User: My target is a Gcp-like domain-containing protein from Candidatus Saccharibacteria, possibly a single domain of it: MIVLWNSAEMTVQLTLIDGDKRTDYEWVAERNLARDMLAYLRDRLAENEASFADISGIGVFRGPGSFTGLRIGLAVLNTIAHEQRIPIVGVTGDAWREECLARLQNGRNDEIVLPEYGAEARITKPRK

My starting binder is this nanobody: EVQLVESGGGLVQAGGSLRLSCVASGINISLIIMAWYRQPPGNERDWVATILGDLTKYADSVKGRFTVSRDNAKNTLYLQMNSLEPEDTATYYCWDFLRDIWGQGTLVTVSS

Co-folded model of the target and the binder:
């Protein structure tokens, strides 16, 4: 199963690919993303009769977007990819799902995906 | 309460070596994403290296010269810097990726 994730904005976009089957989810996580992301992903996988062990590839929209949303999403997915030895790719742009799938199909593995914040974001401290 | 404290910065001649330390408290640094960044005088903060478990990734400008590592028993992140150049002059920060927590920084000055 391929996991495609975008948490760059308030509404999280999750797409699960299982062979020919595509399932799309949207989640308004707001301030609860860090607390709830692992359980959310686990539960959406379980609805498709899957677990974290069934993930064969991860595609992530890496930005630009929300500092907090990108950071939390990438931290969780990079850790899963590392611990379970799963390929992970990160892309930008509107066709990110298609580009992630193509890169994964071509055997790409970025190993650790870093966020694309933009130049201003690298200087500005996040608000607490 | 998570705190990161960098140390080991100082003045070094070009071609020299220096090892930076980042001591973490309030968090176990094993199996989390940690990174080193640097801020040259008057410039933006630039990514240097990232570590997750035994996996490391480096900026092109430091590959082959810098090595990131950690000692889990001491809860400490290291940056070994070899073949230093004047362009490596910066304040170096360690960073907890998930929590967006920075240390205070340690100044490295490389003289020609």

How does it sit on the target?

Reply: The predictions give it no reliable placement. All structures and changes in binding here are computed, not measured. Residues are numbered sequentially along each chain, not by an antibody scheme, and each round is compared with the parent, the best design so far.

User: Does L31K/F97Y leave the binder's affinity intact?

Reply: Predicted affinity actually increases, so this becomes the parent. The nanobody now has a defined position. In CDR3, Tyr97 rests against target Arg71 and Ala75, and its backbone hydrogen-bonds to Arg71. Lys31, in CDR1, makes no lasting contact, though neither mutation is tested alone, so the credit can't be assigned.

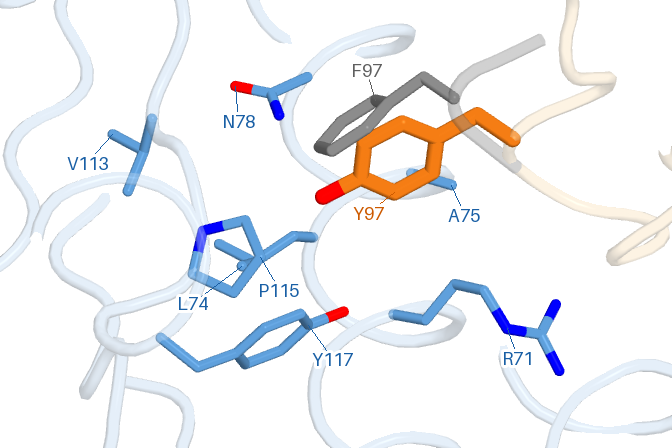
F97Y near target Arg71 and Ala75, with the old side chain gray, the new one orange and target residues blue. These views use one predicted model apiece and draw its polar contacts as dashes; the discussion ignores those that don't recur across predictions.

User: I only have budget for improvements. Does L55R qualify?

Reply: It doesn't; predicted binding goes down. Leu55, in CDR2, lies against target His82, Glu111 and Ile112, and with arginine the placement becomes uncertain. Leucine's compact hydrocarbon may fit this parent better than a long, charged chain.

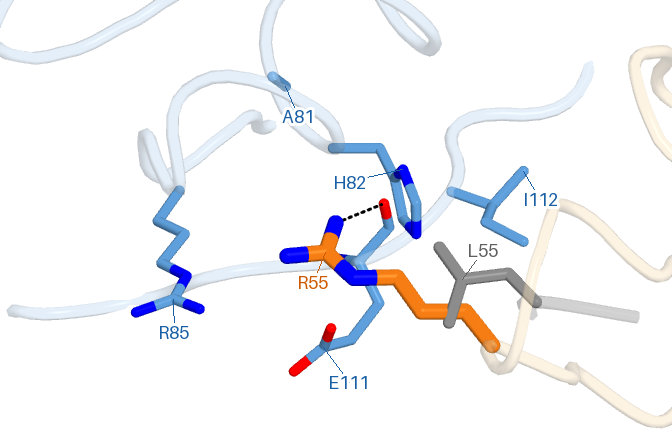
L55R beside target His82, Glu111 and Ile112.

User: Would L52H/Y97L bind better or worse than the parent?

Reply: Worse, by prediction. The parent's Leu52, in CDR2, touches target Asn78 and His82, while Tyr97 meets Arg71 and Ala75. Changing both leaves no dependable pose, so the contacts can't show which mutation matters.

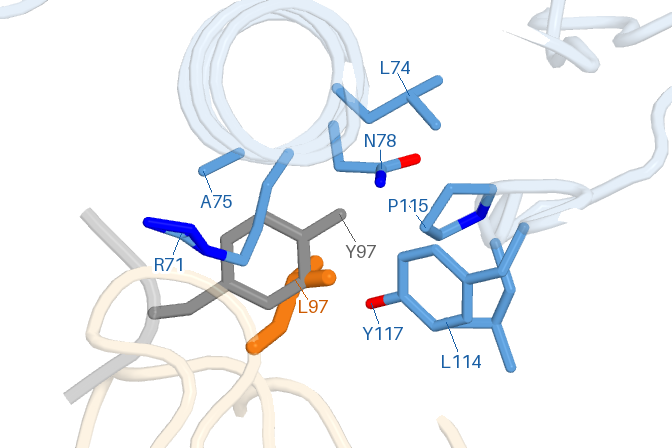
Y97L among target Arg71, Leu74 and Ala75.

User: Is L52N/D100Y better, worse or the same?

Reply: Far worse in the model, with no settled position. Asparagine removes Leu52's hydrophobic surface, and tyrosine replaces CDR3's Asp100, which lies against target Arg71. Losing a negative charge beside that arginine could contribute.

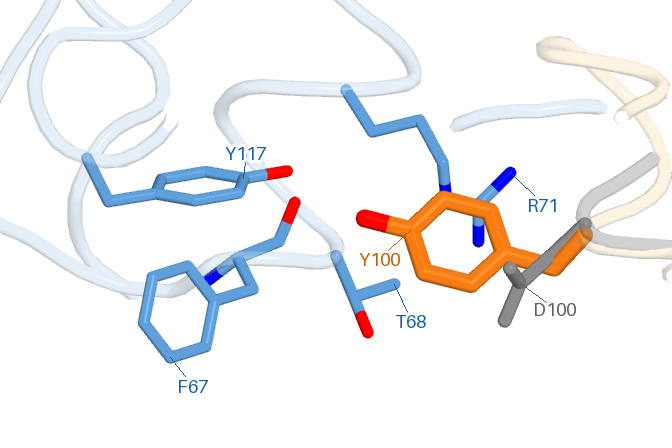
D100Y laid onto the parent's pose, near target Phe67 and Arg71.

User: Does T50A/L55R bind more tightly than the parent?

Reply: No, about as tightly in the prediction, so the parent stays. The pose shifts. In CDR2, Ala50 settles against target Leu114, which Thr50 only grazes. Arg55 forms a salt bridge with target Glu111 and hydrogen-bonds to the backbone of Ala81, Ile86 and Glu111. However, binder Ile33 and Leu98 leave target Ala75, and binder Trp95 leaves Arg71. Since L55R alone is worse, T50A appears to offset its cost.

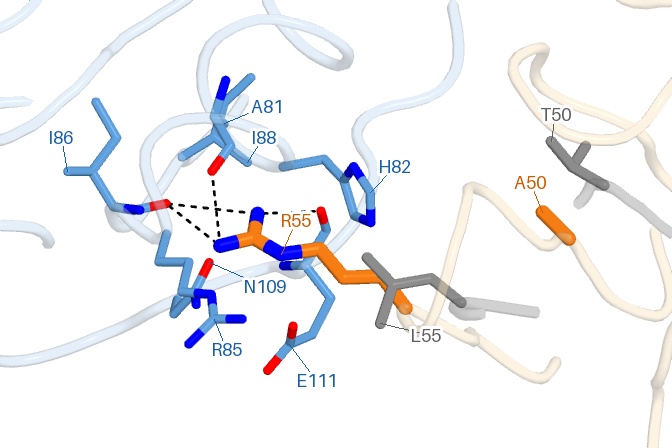
L55R and T50A, with target Ala81, His82, Ile86 and Glu111.

User: Is Y97D/L98P harmful or helpful?

Reply: Very harmful, the predictions suggest, and the binder loses its defined position. Both original residues hydrogen-bond through their backbone to target Arg71, and Leu98 covers Ile72 and Ala75. Aspartate brings charge to a largely hydrophobic patch, while proline restricts the loop's shape; either could be responsible.

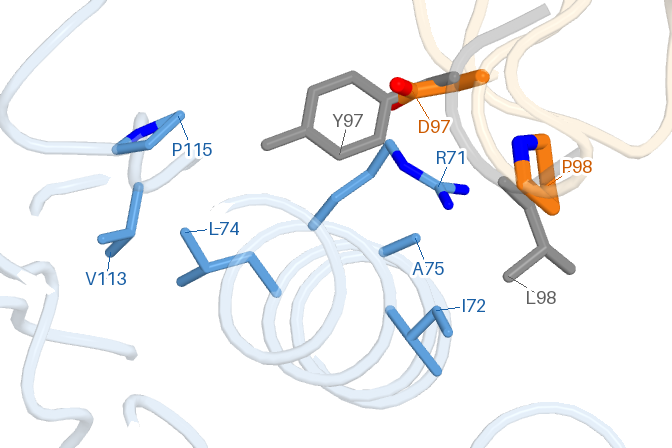
Y97D and L98P laid onto the parent's pose, by target Arg71, Ile72 and Ala75.

User: Does L52H/Y97L/L98D leave affinity intact?

Reply: No, predicted affinity drops steeply, and no clear pose emerges. This does worse than L52H/Y97L, so L98D seems to add a cost in this background, perhaps by removing leucine's contact with target Ile72 and Ala75.

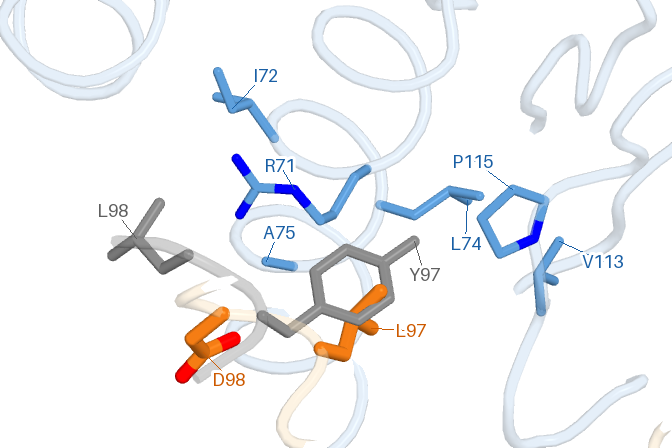
Y97L and L98D near target Arg71, Ile72 and Ala75.

User: Does L98M/R99H qualify as an improvement?

Reply: It doesn't; modelled binding goes down and the placement is unreliable. Methionine is hydrophobic but more flexible than Leu98, and CDR3's Arg99 only brushes target Arg71. The contacts don't explain the loss.

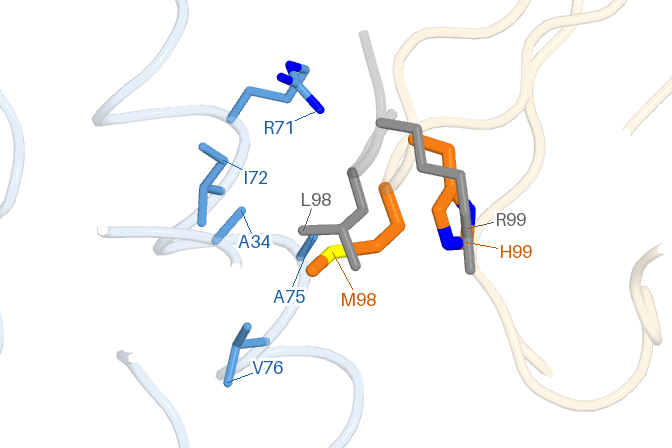
L98M and R99H near target Arg71, Ile72 and Ala75.

User: Would I33T/L52H/Y97L bind better or worse than the parent?

Reply: Far better, by prediction, and it becomes the parent. In CDR1, Thr33 trades isoleucine's contact with target Ala75 for a hydrogen bond to Asn78. His52 keeps target Asn78 and His82 and adds Thr79 and Ile112. Leu97 nestles among target Arg71, Leu74, Ala75, Leu114 and Pro115.

L52H/Y97L is worse without I33T, so threonine makes the difference in this combination. Its small, polar side chain probably suits Asn78 and lets the other loops seat.

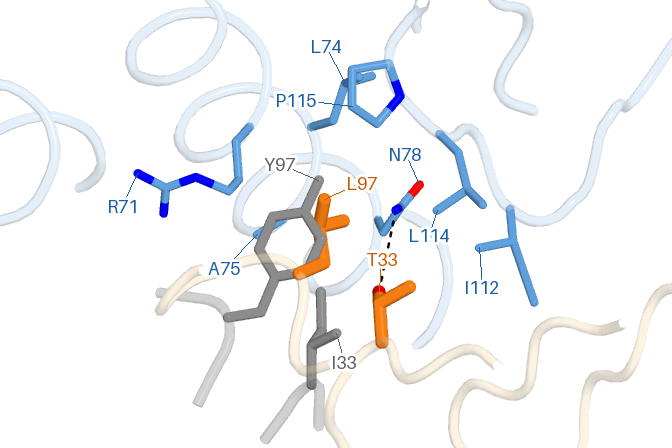
Y97L and I33T, with target Leu74, Ala75, Asn78 and Pro115.

User: Is T33L/H52L/L55R better, worse or the same?

Reply: Predicted to be far worse, with no trustworthy pose. Leu33 cannot make threonine's hydrogen bond to target Asn78, His52's polar ring is gone, and position 55 changes too. Losing the polar pair is a plausible cause, though it isn't isolated.

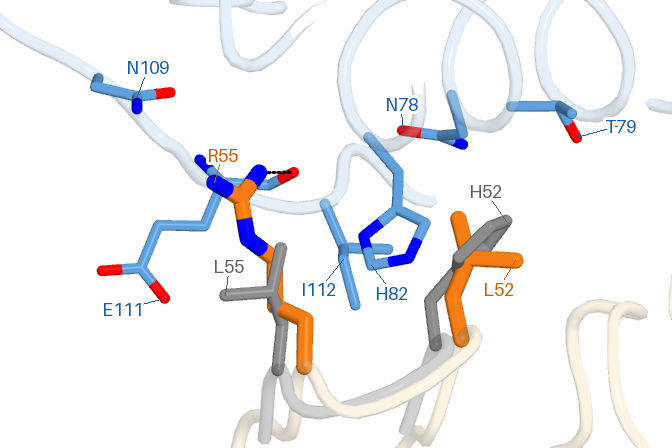
H52L and L55R near target Asn78, His82 and Glu111.

User: Does K57Y/R99Y bind more tightly than the parent?

Reply: No, far less tightly in the model, and its position is unresolved. In CDR2, Lys57 lies along target Ile112 and hydrogen-bonds to the backbone of Asp110 and Ile112. A rigid ring is unlikely to reproduce that. With Arg99 at the margin, K57Y is the likelier cause.

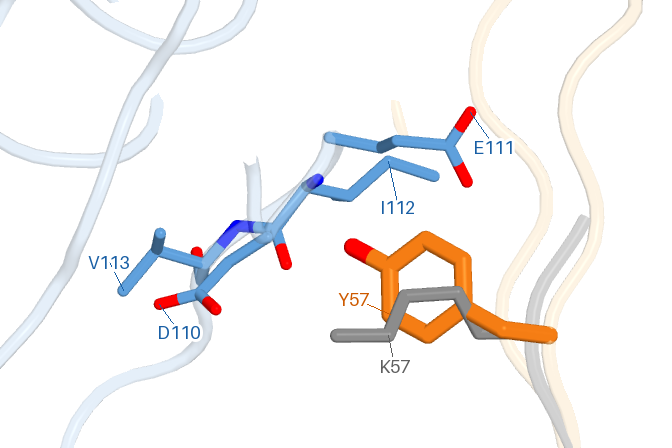
K57Y laid onto the parent's pose, beside target Asp110 and Ile112.

User: Is T50A harmful or helpful?

Reply: Helpful, according to the prediction, and it is carried forward. Threonine and alanine both touch target Ile112, so the contacts don't explain the gain. A smaller side chain with no hydroxyl may sit more easily on this hydrophobic spot.

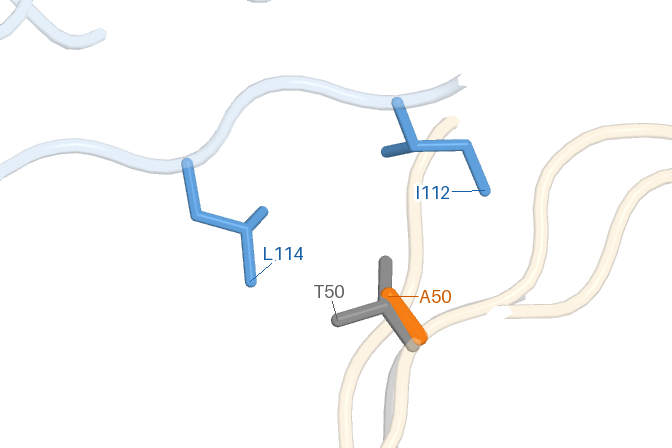
T50A beside target Ile112 and Leu114.

User: Does H52L/L97F leave affinity intact?

Reply: No, predicted affinity falls sharply. Leu52 loses target Thr79, and Phe97 keeps leucine's neighbors but not its backbone hydrogen bond to Arg71. Hydrogen bonds from binder Thr33 to target Asn78 and from binder Asp54 to His82 also disappear. The new shapes may keep the loops from seating closely.

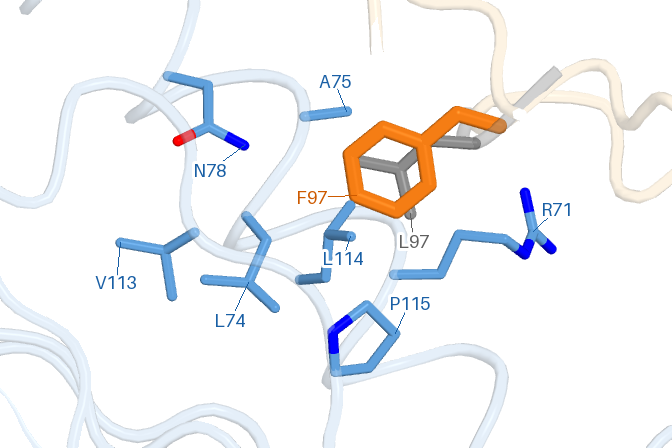
L97F among target Arg71, Leu74, Ala75 and Pro115.

User: Does D54E/K57G/L98E earn a place in my budget?

Reply: It doesn't; computed binding goes far down. In CDR2, Glu54 keeps the hydrogen bond to target His82 and adds a salt bridge with Arg85. But Gly57 has no side chain to bond with the target's backbone, and Glu98 loses Ile72. Those losses seem to outweigh the new charge pair.

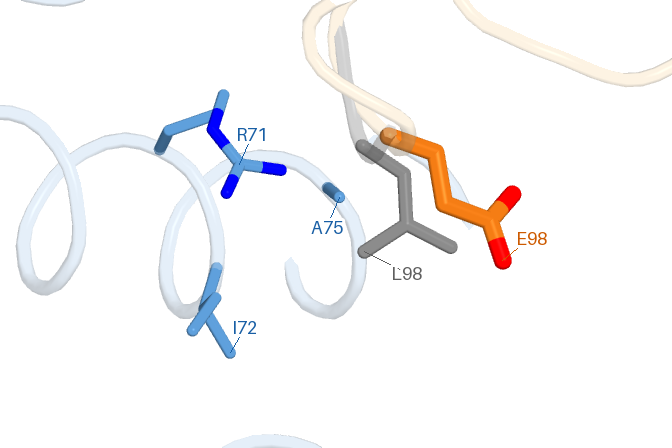
L98E near target Arg71, Ile72 and Ala75.

User: Would A50T/D54E/L97Q bind better or worse than the parent?

Reply: Far worse, by prediction. Thr50 undoes an earlier gain and touches target Leu114 instead of Ile112, while Glu54 still bonds to His82. Gln97 adds a hydrogen bond to the backbone of target Arg71 but loses Leu74 and Pro115. Binder Thr33 and His52 both let go of Asn78. A polar group may be a poor trade for hydrophobic packing at 97.

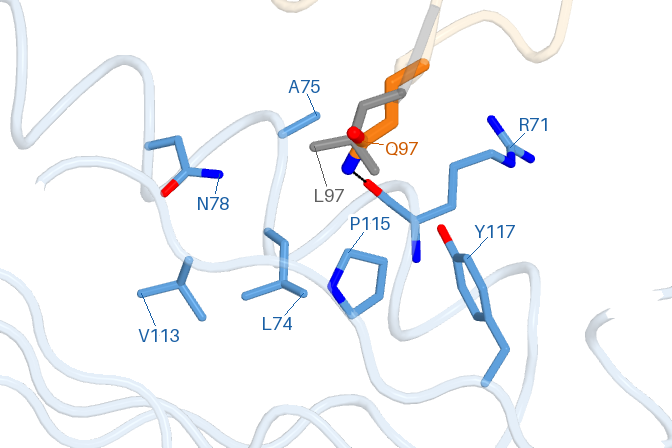
L97Q among target Arg71, Leu74, Ala75 and Pro115.

User: Is L55R/L98D better, worse or the same?

Reply: About the same in the model, so the parent stays. Arg55 again makes its salt bridge with target Glu111 and its bonds to the nearby backbone. Asp98 keeps its backbone bond to target Arg71 but gives up Ile72 and Ala75, and binder Lys57 loses Asp110. Gains and losses plausibly cancel.

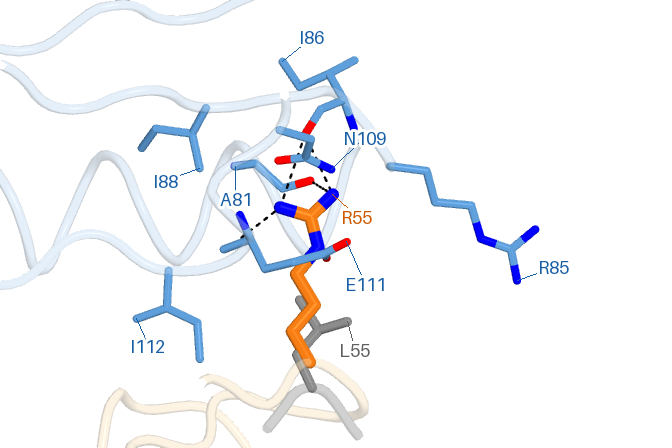
L55R beside target Ala81, Ile86 and Glu111.

User: Does L55F/L97E bind more tightly than the parent?

Reply: No, it is predicted to bind far less tightly. Phe55 keeps leucine's contacts and adds target Arg85. Glu97 loses target Leu74 and Pro115, and binder Thr33 and His52 again part from Asn78. The resemblance to the Gln97 variant suggests that a polar residue at 97 is the trouble.

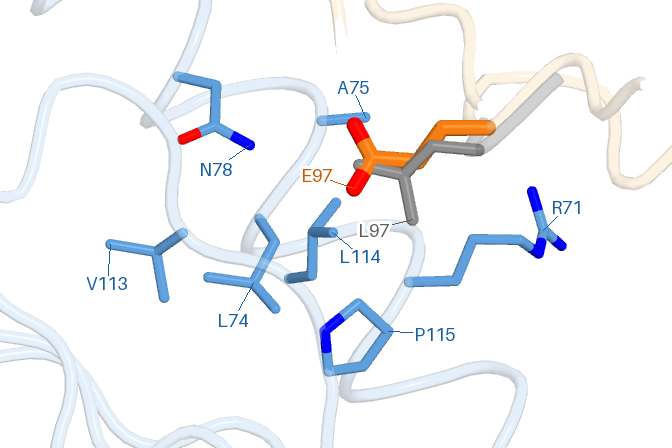
L97E among target Arg71, Leu74, Ala75 and Pro115.

User: Which design comes out best overall?

Reply: The one carrying L31K/I33T/T50A/L52H/F97L, which has a confidently modelled interface and is predicted to bind far better than the start: EVQLVESGGGLVQAGGSLRLSCVASGINISKITMAWYRQPPGNERDWVAAIHGDLTKYADSVKGRFTVSRDNAKNTLYLQMNSLEPEDTATYYCWDLLRDIWGQGTLVTVSS

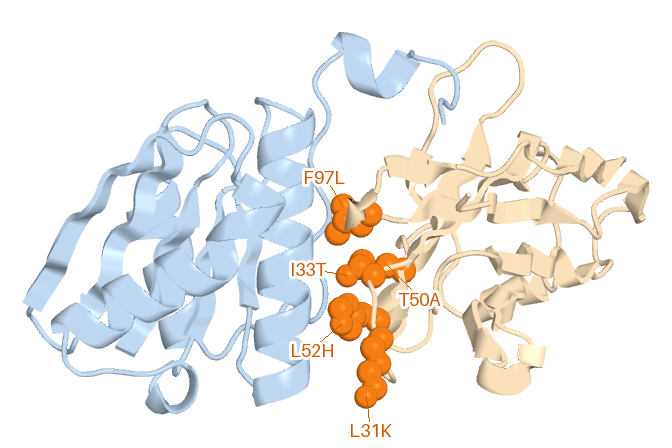
The whole final complex, with the target pale blue, the binder pale orange and the side chains that differ from the start as orange spheres.

User: What does this target want from a binder?

Reply: The predictions favor hydrophobic CDR3 residues against the target's helical surface. Leu97 fills the patch formed by Leu74, Ala75 and Pro115, Leu98 covers Ile72 and Ala75, and both bond through their backbone to Arg71. Binder Trp95 and Asp100 flank them at target Phe67.

Around target Asn78 and His82, they favor polar partners: Thr33 and His52 together, with Asp54 alongside. At target Ile112 they favor a small Ala50, a hydrophobic Leu55, and Lys57 reaching the loop's backbone.

The framework also contributes, though no round tests it. Binder Tyr37 meets target Tyr117, Trp47 meets Leu114, Glu44 pairs with Arg122, and Arg45, Tyr93 and Trp102 surround Pro126.

The predictions argue against polar or charged residues at 97, large hydrophobic ones at 33, and replacing Lys57, although that evidence comes from combined mutations. Extra salt bridges from 54 or 55 bring no net gain in these variants, where packing is lost elsewhere.